Client: The target is a zinc finger CHC2-type domain-containing protein from Alphaproteobacteria: MRKKYSYKKDIFQKGRAILERNHSSILPRILPGGKVIGNEYVATNPNRADKHLGSFKFNLRTGKWCEFAEGIGGNDIISFYAYLSRKSQKEALLELLDIIGERI

The starting nanobody, numbered sequentially along its chain, is: QVQLVETGGGLVQAGGSLRLSCAASGSTSSILLMGWFRQAPGKEREFVATIFWSDGDAYYADSVKGRFTISRDNGKNMVYLQMHSLKPEDTAIYYCAAKLKTGGGFWPGWDYWGQGTQVTVSS

Predicted starting complex, target first:
């Protein structure tokens, strides 16, 4: 079995802690083509036709992010990936952990 | 169950300043984000600024960066948009919006919206 998650514990809190240490490696894999400007990963939103650079900003230190066409944002990479991939936060968490080869 | 009411709109000359206010009431303890949006006639609604309720970190659309400042007062449940160096292209109805913290579901949009306040910038 490749991964096993315990539903008896807060997997979001544990997963968030693991993922926080890996923002810089994850961001180019889930949203390629961005640039790092200061502490932020800046990229176009691939789900939009306008392809404007700066449509997403993700703060690599804090995990806070914003999508600038809709003004929506969140405070961790799980919510970011859920928004980007149009999946539930649980699905996003599990996929992110799988991307970095981690178990909780 | 959050209600949002914008005030402070009006007519102003280009180069002028205006301050919008948004009063939040109801179940405000679960707010994650507050934001300002605008919609000009015949155009799609456009993001202006977003603020994190907990610590005041903010993001701005490129078109307003350096001219507009979003701020909040948690004690009064207020969000403000201070606008400087206004241009005719800033003319729009300005809307306040709120995004709540959620318990693990997919929530792609803003949860609550105000009715809007008109800002008109004359040349």
């Amino acid at each position: 079995m490749r991964k096993k998650y315990s539903y008896k514990k807060d997997i979001f809190q544990k997963g968030r802690a693991i993922l926080e240490r890996n923002h810089s490696s994850i961001l180019p894999r889930i949203l390629p083509g961005g640039k790092v400007i200061g502490n932020e990963y800046v990229a176009t939103n691939p789900n939009r036709a306008d392809k404007h650079l700066g449509s997403f900003k993700f703060n690599l230190r804090t995990g806070k992010w914003c999508e600038f066409a809709e003004g929506i944002g969140g405070n961790d990479i799980i919510s970011f990936y859920a928004y980007l991939s149009r999946k539930s936060q649980k699905e996003a968490l599990l996929e992110l952990l799988d991307i970095i080869g981690e178990r909780i | 169950q959050v209600q949002l009411v914008e005030t402070g709109g009006g007519l102003v000359q280009a180069g002028g300043s205006l301050r919008l206010s948004c009063a939040a009431s109801g179940s405000t303890s679960s707010i994650l984000l507050m934001g300002w949006f605008r919609q000009a006639p015949g155009k799609e609604r456009e993001f202006v600024a977003t603020i994190f309720w907990s610590d005041g970190d903010a993001y701005y659309a490129d078109s307003v960066k350096g001219r507009f400042t979003i701020s909040r007062d948690n004690g009064k449940n207020m969000v403000y948009l201070q606008m400087h160096s206004l241009k005719p292209e800033d003319t729009a109805i300005y809307y306040c919006a709120a995004k709540l913290k959620t318990g693990g579901g997919f929530w792609p949009g803003w949860d609550y919206w105000g009715q809007g306040t008109q800002v008109t910038v004359s040349s």

Consultant: Every structure here, and every gain or loss, is a computational estimate rather than a measurement.

Client: What does Tyr59Ser in the binder's CDR2 do?

Consultant: Predicted affinity decreases sharply. In the parent, here the starting design, Tyr59 rests against Cys66 in a target strand and Phe68 in the adjoining loop. With serine, the binder has no reliable placement. A short, polar side chain probably cannot cover that hydrophobic patch, so Tyr59 stays.

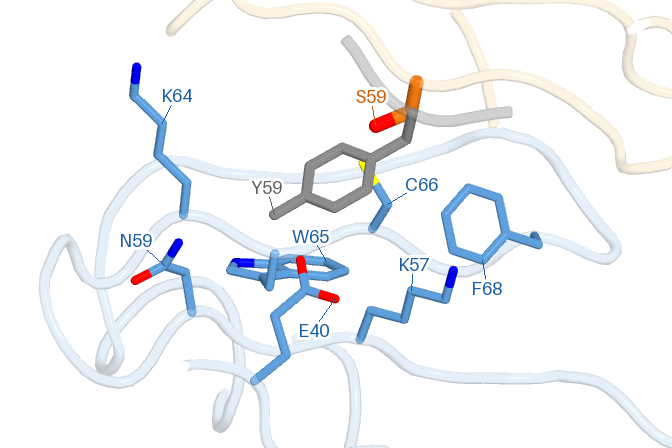
Tyr59Ser near target Lys64, Trp65, Cys66 and Phe68, with the old side chain gray, the new one orange and target residues blue. Only one of the repeated predictions is pictured each time, with dashes for its possible hydrogen bonds; the discussion ignores those that don't recur across predictions.

Client: How about Leu32Arg, in CDR1?

Consultant: This candidate scores far below the parent and is set aside. Leu32 only grazes target Gly73, Gly74 and Asn75, yet with arginine the binding mode becomes uncertain. A long, charged side chain may be hard to fit there, though such light contacts hardly explain so large a loss.

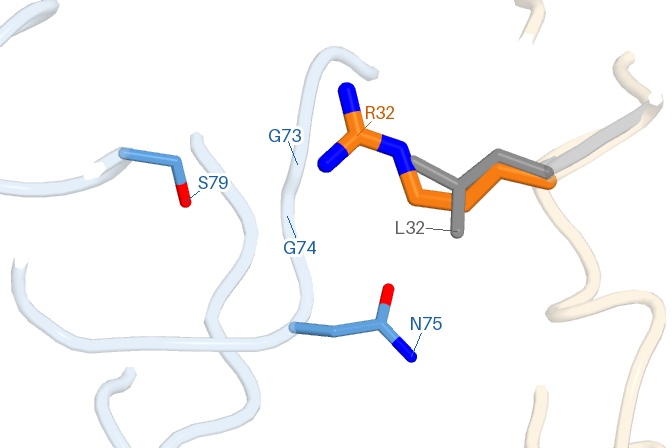
Leu32Arg beside target Gly73, Gly74, Asn75 and Ser79.

Client: And Leu32Thr together with Phe52Ser in CDR2?

Consultant: There is a large decrease in predicted affinity, so neither is kept. Phe52 lies against target Lys64 and Gly74, near the spot Leu32 brushes. Both replacements are smaller and more polar, and no convincing complex emerges. Lost nonpolar packing is a plausible cause, but the two effects cannot be separated.

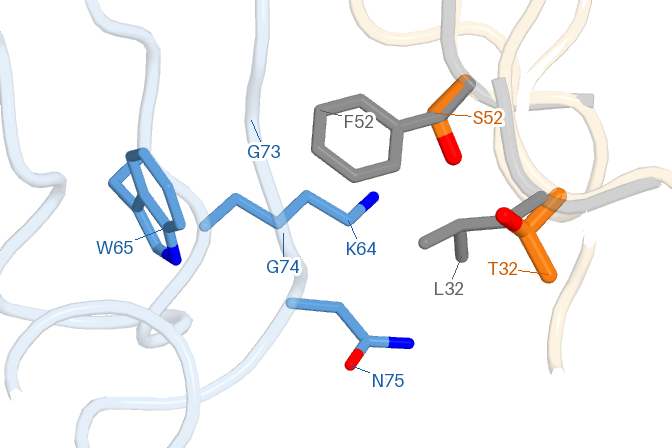
Leu32Thr and Phe52Ser laid onto the parent's pose, near target Lys64, Gly73, Gly74 and Asn75.

Client: What if Phe52Arg is paired with Trp110Phe in CDR3?

Consultant: The pair scores well below the parent, which stands. Trp110 hydrogen-bonds to the backbone of target Glu70 and covers Gly71 and Ile72. Phenylalanine lacks the ring NH to donate such a bond, while arginine at 52 would bring positive charge close to target Lys64. Either could be why the candidate finds no clear seat.

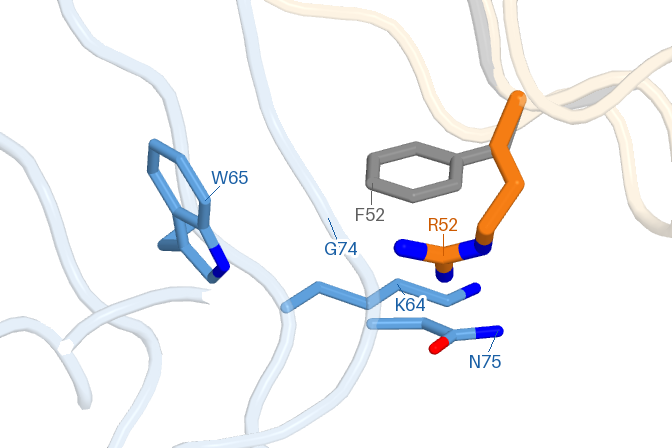
Phe52Arg laid onto the parent's pose, near target Lys64, Trp65, Gly74 and Asn75.

Client: How does Leu33Gly in CDR1 fare with Gly104Met in CDR3?

Consultant: Predicted affinity decreases steeply, and both are dropped. Leu33 sits on Ile72 and Gly73 in a target strand, while Gly104 just reaches Gln89 in a helix. The candidate's pose is unresolved. Glycine removes the packing side chain at 33 and methionine could crowd or stiffen CDR3, so either might contribute.

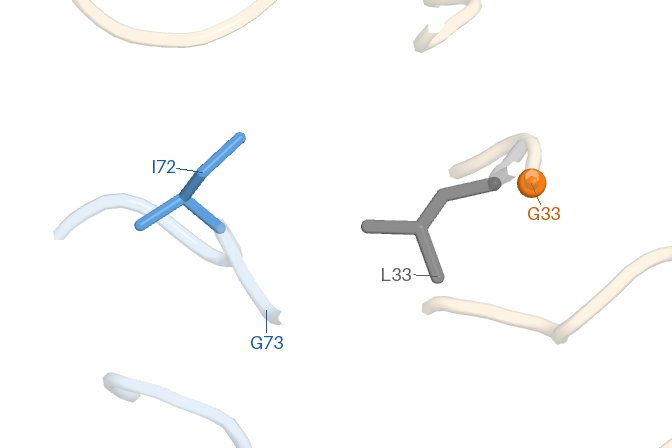
Leu33Gly laid onto the parent's pose, beside target Ile72 and Gly73.

Client: What happens with Asp55Pro, in CDR2?

Consultant: It scores below the parent, so Asp55 remains. The aspartate forms a salt bridge with target Lys64, as does the binder's Asp57. Proline has no charge and restricts the backbone, and the resulting arrangement is uncertain. The loss could reflect the missing bridge, a reshaped loop or both.

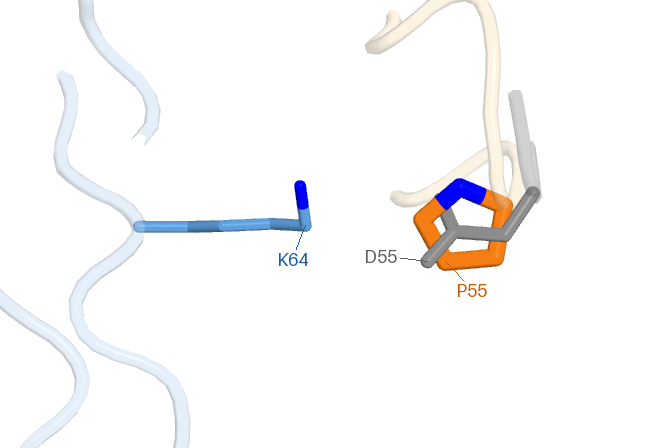
Asp55Pro beside target Lys64.

Client: What about Asp57Glu in CDR2 with Phe106Trp in CDR3?

Consultant: Predicted affinity increases, and this candidate becomes the parent. Glu57 preserves the salt bridge to target Lys64. Where Phe106 only skims target Ala82, Tyr83, Lys87 and Ser88, Trp106 settles against the helical residues Ser79, Tyr83 and Gln89. The larger ring seems to fill that surface better, though the gain belongs to the two changes together.

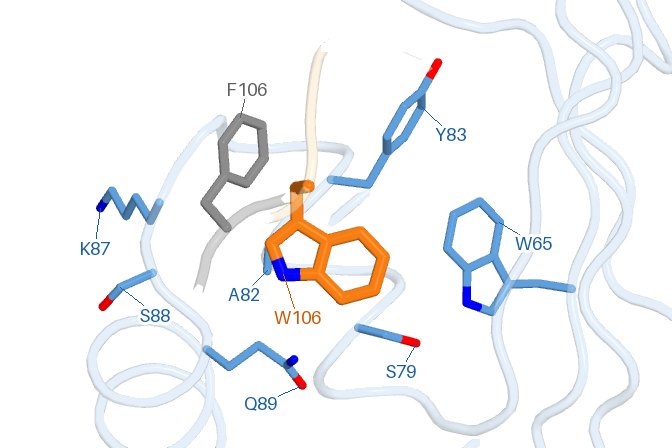
Phe106Trp among target Ser79, Ala82, Tyr83 and Gln89.

Client: Suppose the binder takes Asp55Gln and Glu57Gln?

Consultant: That scores far below the new parent and is not carried forward. Both acids pair with target Lys64. Glutamine can hydrogen-bond but cannot form a salt bridge, and the candidate lacks a dependable pose. This suggests that negative charge near the lysine matters, without showing which acid matters more.

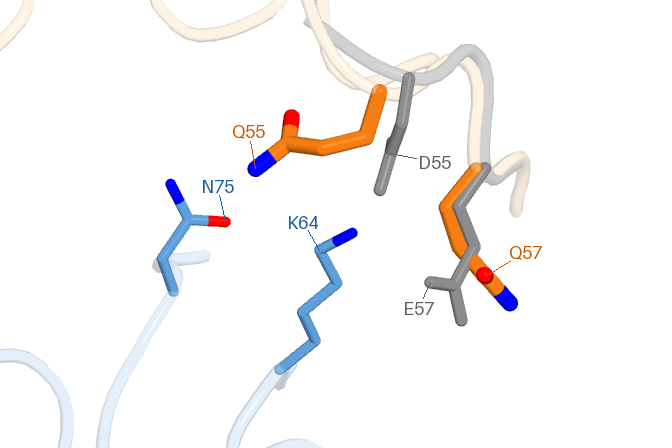
Asp55Gln and Glu57Gln laid onto the parent's pose, near target Lys64 and Asn75.

Client: And Leu33Ser combined with Trp106Tyr?

Consultant: A large decrease in predicted affinity leaves the parent in place. Serine offers little to replace leucine's packing on target Ile72 and Gly73, and tyrosine has a smaller ring than tryptophan to lay against Ser79, Tyr83 and Gln89. The docking becomes doubtful, perhaps because separate patches are weakened at once.

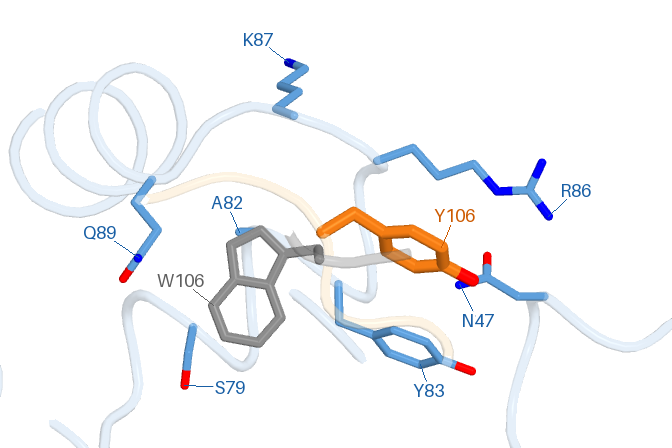
Trp106Tyr near target Ser79, Ala82, Tyr83 and Gln89.

Client: What does Leu33Tyr do alone?

Consultant: It scores much below the parent, so leucine stays. Tyrosine has ample surface to offer target Ile72 and Gly73, yet it yields no trustworthy complex. I infer that shape matters here, with a compact, branched side chain fitting better than a long, rigid ring.

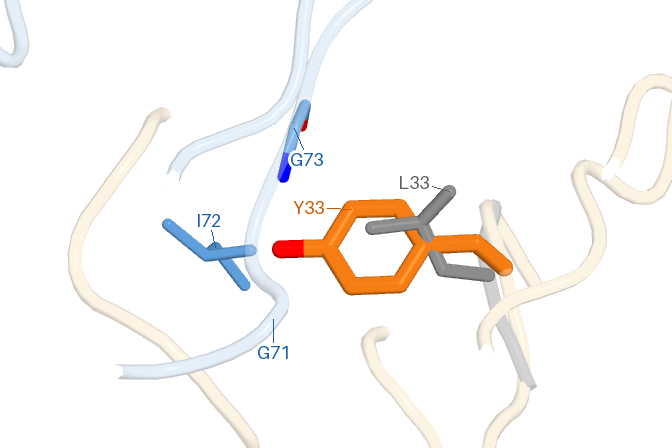
Leu33Tyr laid onto the parent's pose, beside target Gly71, Ile72 and Gly73.

Client: How does Tyr59Trp compare?

Consultant: Predicted affinity increases, making this the parent. Trp59 keeps tyrosine's contacts with target Cys66 and Phe68 and also reaches the target's Trp65. As the only change, it earns the credit, probably because its broader ring covers more of this hydrophobic patch.

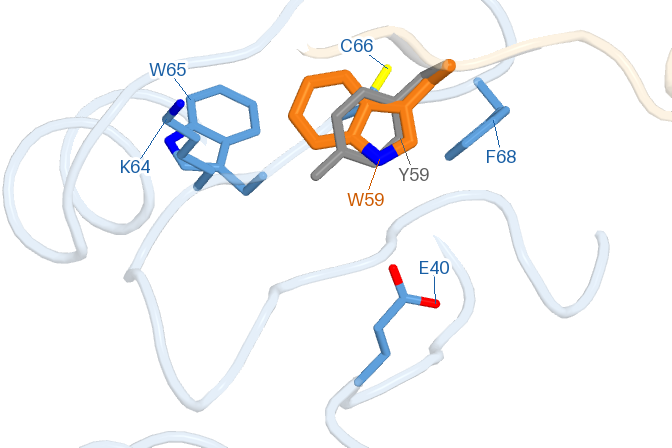
Tyr59Trp beside target Trp65, Cys66 and Phe68.

Client: What about Trp59Ile with Thr102Val in CDR3?

Consultant: The candidate scores far below the parent, and neither change survives. Trp59 spans target Trp65, Cys66 and Phe68, whereas Thr102 makes only glancing contact with Gln89. With both replaced, the binder's position is unclear. Isoleucine is hydrophobic but lacks a broad, flat face, making it the likelier cause, although valine may contribute.

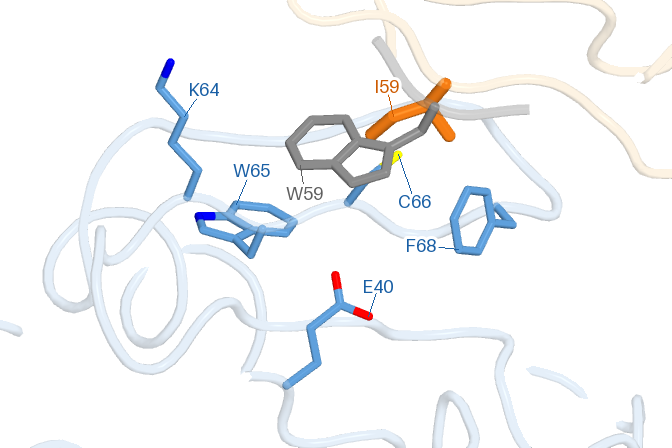
Trp59Ile near target Trp65, Cys66 and Phe68.

Client: And Leu33Gly by itself?

Consultant: Predicted affinity again decreases sharply, and Leu33 is retained. Removing the side chain that meets target Ile72 and Gly73 leaves no credible binding mode. This time the loss is traceable to position 33 alone. Taken with the tyrosine result, it suggests the site needs filling, but with limited bulk.

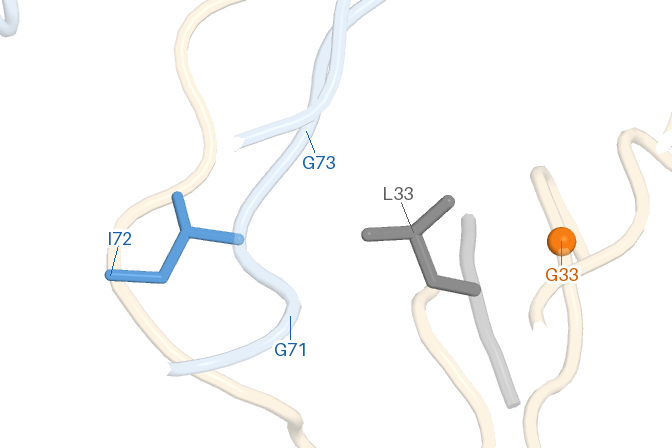
Leu33Gly beside target Gly71, Ile72 and Gly73.

Client: What comes of Leu32Val plus Leu33Lys?

Consultant: They score far below the parent, so both leucines remain. Leu32 lightly touches target Gly73 and Asn75, and valine is a modest trim. Lysine, however, would put a charge where Leu33 meets the nonpolar Ile72 and Gly73. That may be why no firm pose appears, but it is not isolated here.

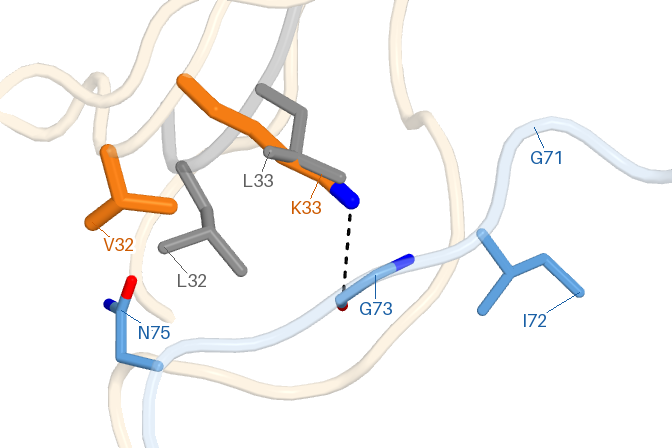
Leu32Val and Leu33Lys near target Gly71, Ile72, Gly73 and Asn75.

Client: How do Phe52Leu and, in CDR3, Trp107Tyr fare?

Consultant: This candidate scores above the parent and replaces it. In the parent, Phe52 contacts target Lys64, Gly74 and Asn75, while Leu52 keeps only Asn75. Trp107 leans on target Tyr83, whereas Tyr107 merely brushes Ile72 and Tyr83. Meanwhile the binder's Glu57 gains packing against Lys64, and Trp106 against Tyr83. The smaller residues may let their neighbours settle closer, but neither can be credited alone.

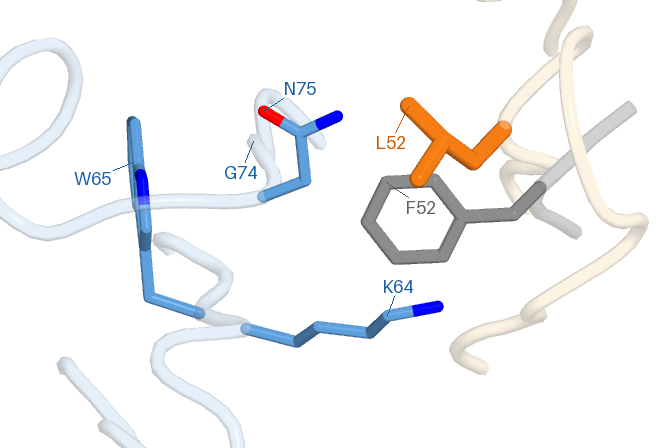
Phe52Leu near target Lys64, Trp65, Gly74 and Asn75.

Client: What does Trp59Tyr do in this parent?

Consultant: Predicted affinity decreases greatly, so Trp59 stays. Tryptophan covers target Trp65, Cys66 and Phe68, and with tyrosine the placement becomes unreliable. Earlier designs hold a pose with Tyr59, so the contacts do not fully explain the size of the loss. Possibly the binder depends more on the larger ring once positions 52 and 107 are trimmed.

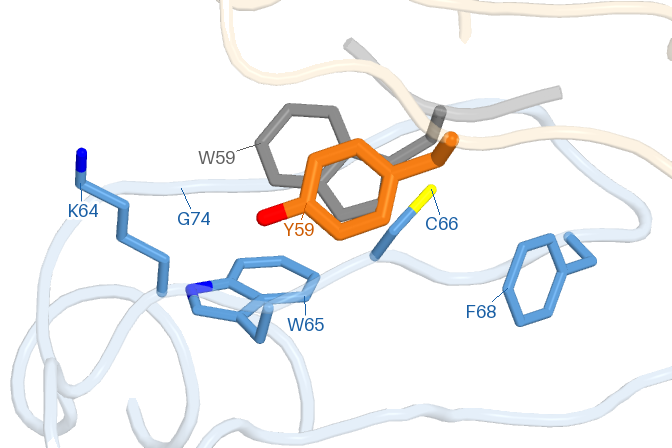
Trp59Tyr near target Lys64, Trp65, Cys66 and Phe68.

Client: Which design is best overall?

Consultant: The one carrying Phe52Leu, Asp57Glu, Tyr59Trp, Phe106Trp and Trp107Tyr. Its predicted affinity is far above that of the starting design, although the modelled interface is only moderately confident.

Its sequence is: QVQLVETGGGLVQAGGSLRLSCAASGSTSSILLMGWFRQAPGKEREFVATILWSDGEAWYADSVKGRFTISRDNGKNMVYLQMHSLKPEDTAIYYCAAKLKTGGGWYPGWDYWGQGTQVTVSS

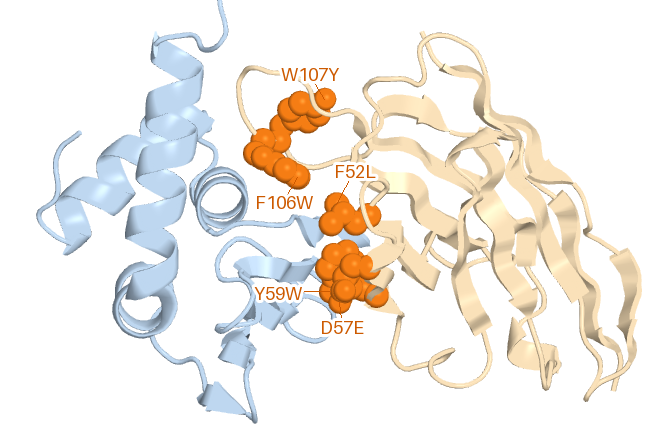
The whole final complex, with the target pale blue, the binder pale orange and side chains that differ from the start as orange spheres.

Client: So what does this target want from a binder?

Consultant: The predictions favor broad aromatic rings at two patches. The binder's Trp59 covers target Trp65, Cys66 and Phe68, and has the most direct support from single changes. Its Trp106 lies against target Trp65, Ile72, Ser79, Ala82, Tyr83 and Gln89, and hydrogen-bonds to Gln89, though it is only ever changed alongside another residue.

At the target's Gly71 to Gly73 stretch, they favor a medium, branched hydrophobic residue at binder position 33, with Leu32 beside it. Binder Thr50 and Trp110 hydrogen-bond to the backbone of target Gly71 and Glu70, respectively, while framework Phe47 rests on Phe68 and Gly71 and Phe37 on Glu70. Of those supports, only Trp110 is varied, and never alone.

Near target Lys64, they favor acids, with Asp55 forming a salt bridge and Glu57 packing alongside in the final model. More bulk is not always preferred, since Leu52 and Tyr107 together score above their larger predecessors.

The changes to avoid, by these predictions, are shrinking the ring at 59, putting glycine or tyrosine at 33, arginine at 32 or proline at 55, and neutralizing both acids. Serine or lysine at 33 and serine or arginine at 52 also look unfavorable, though that evidence comes only from paired changes.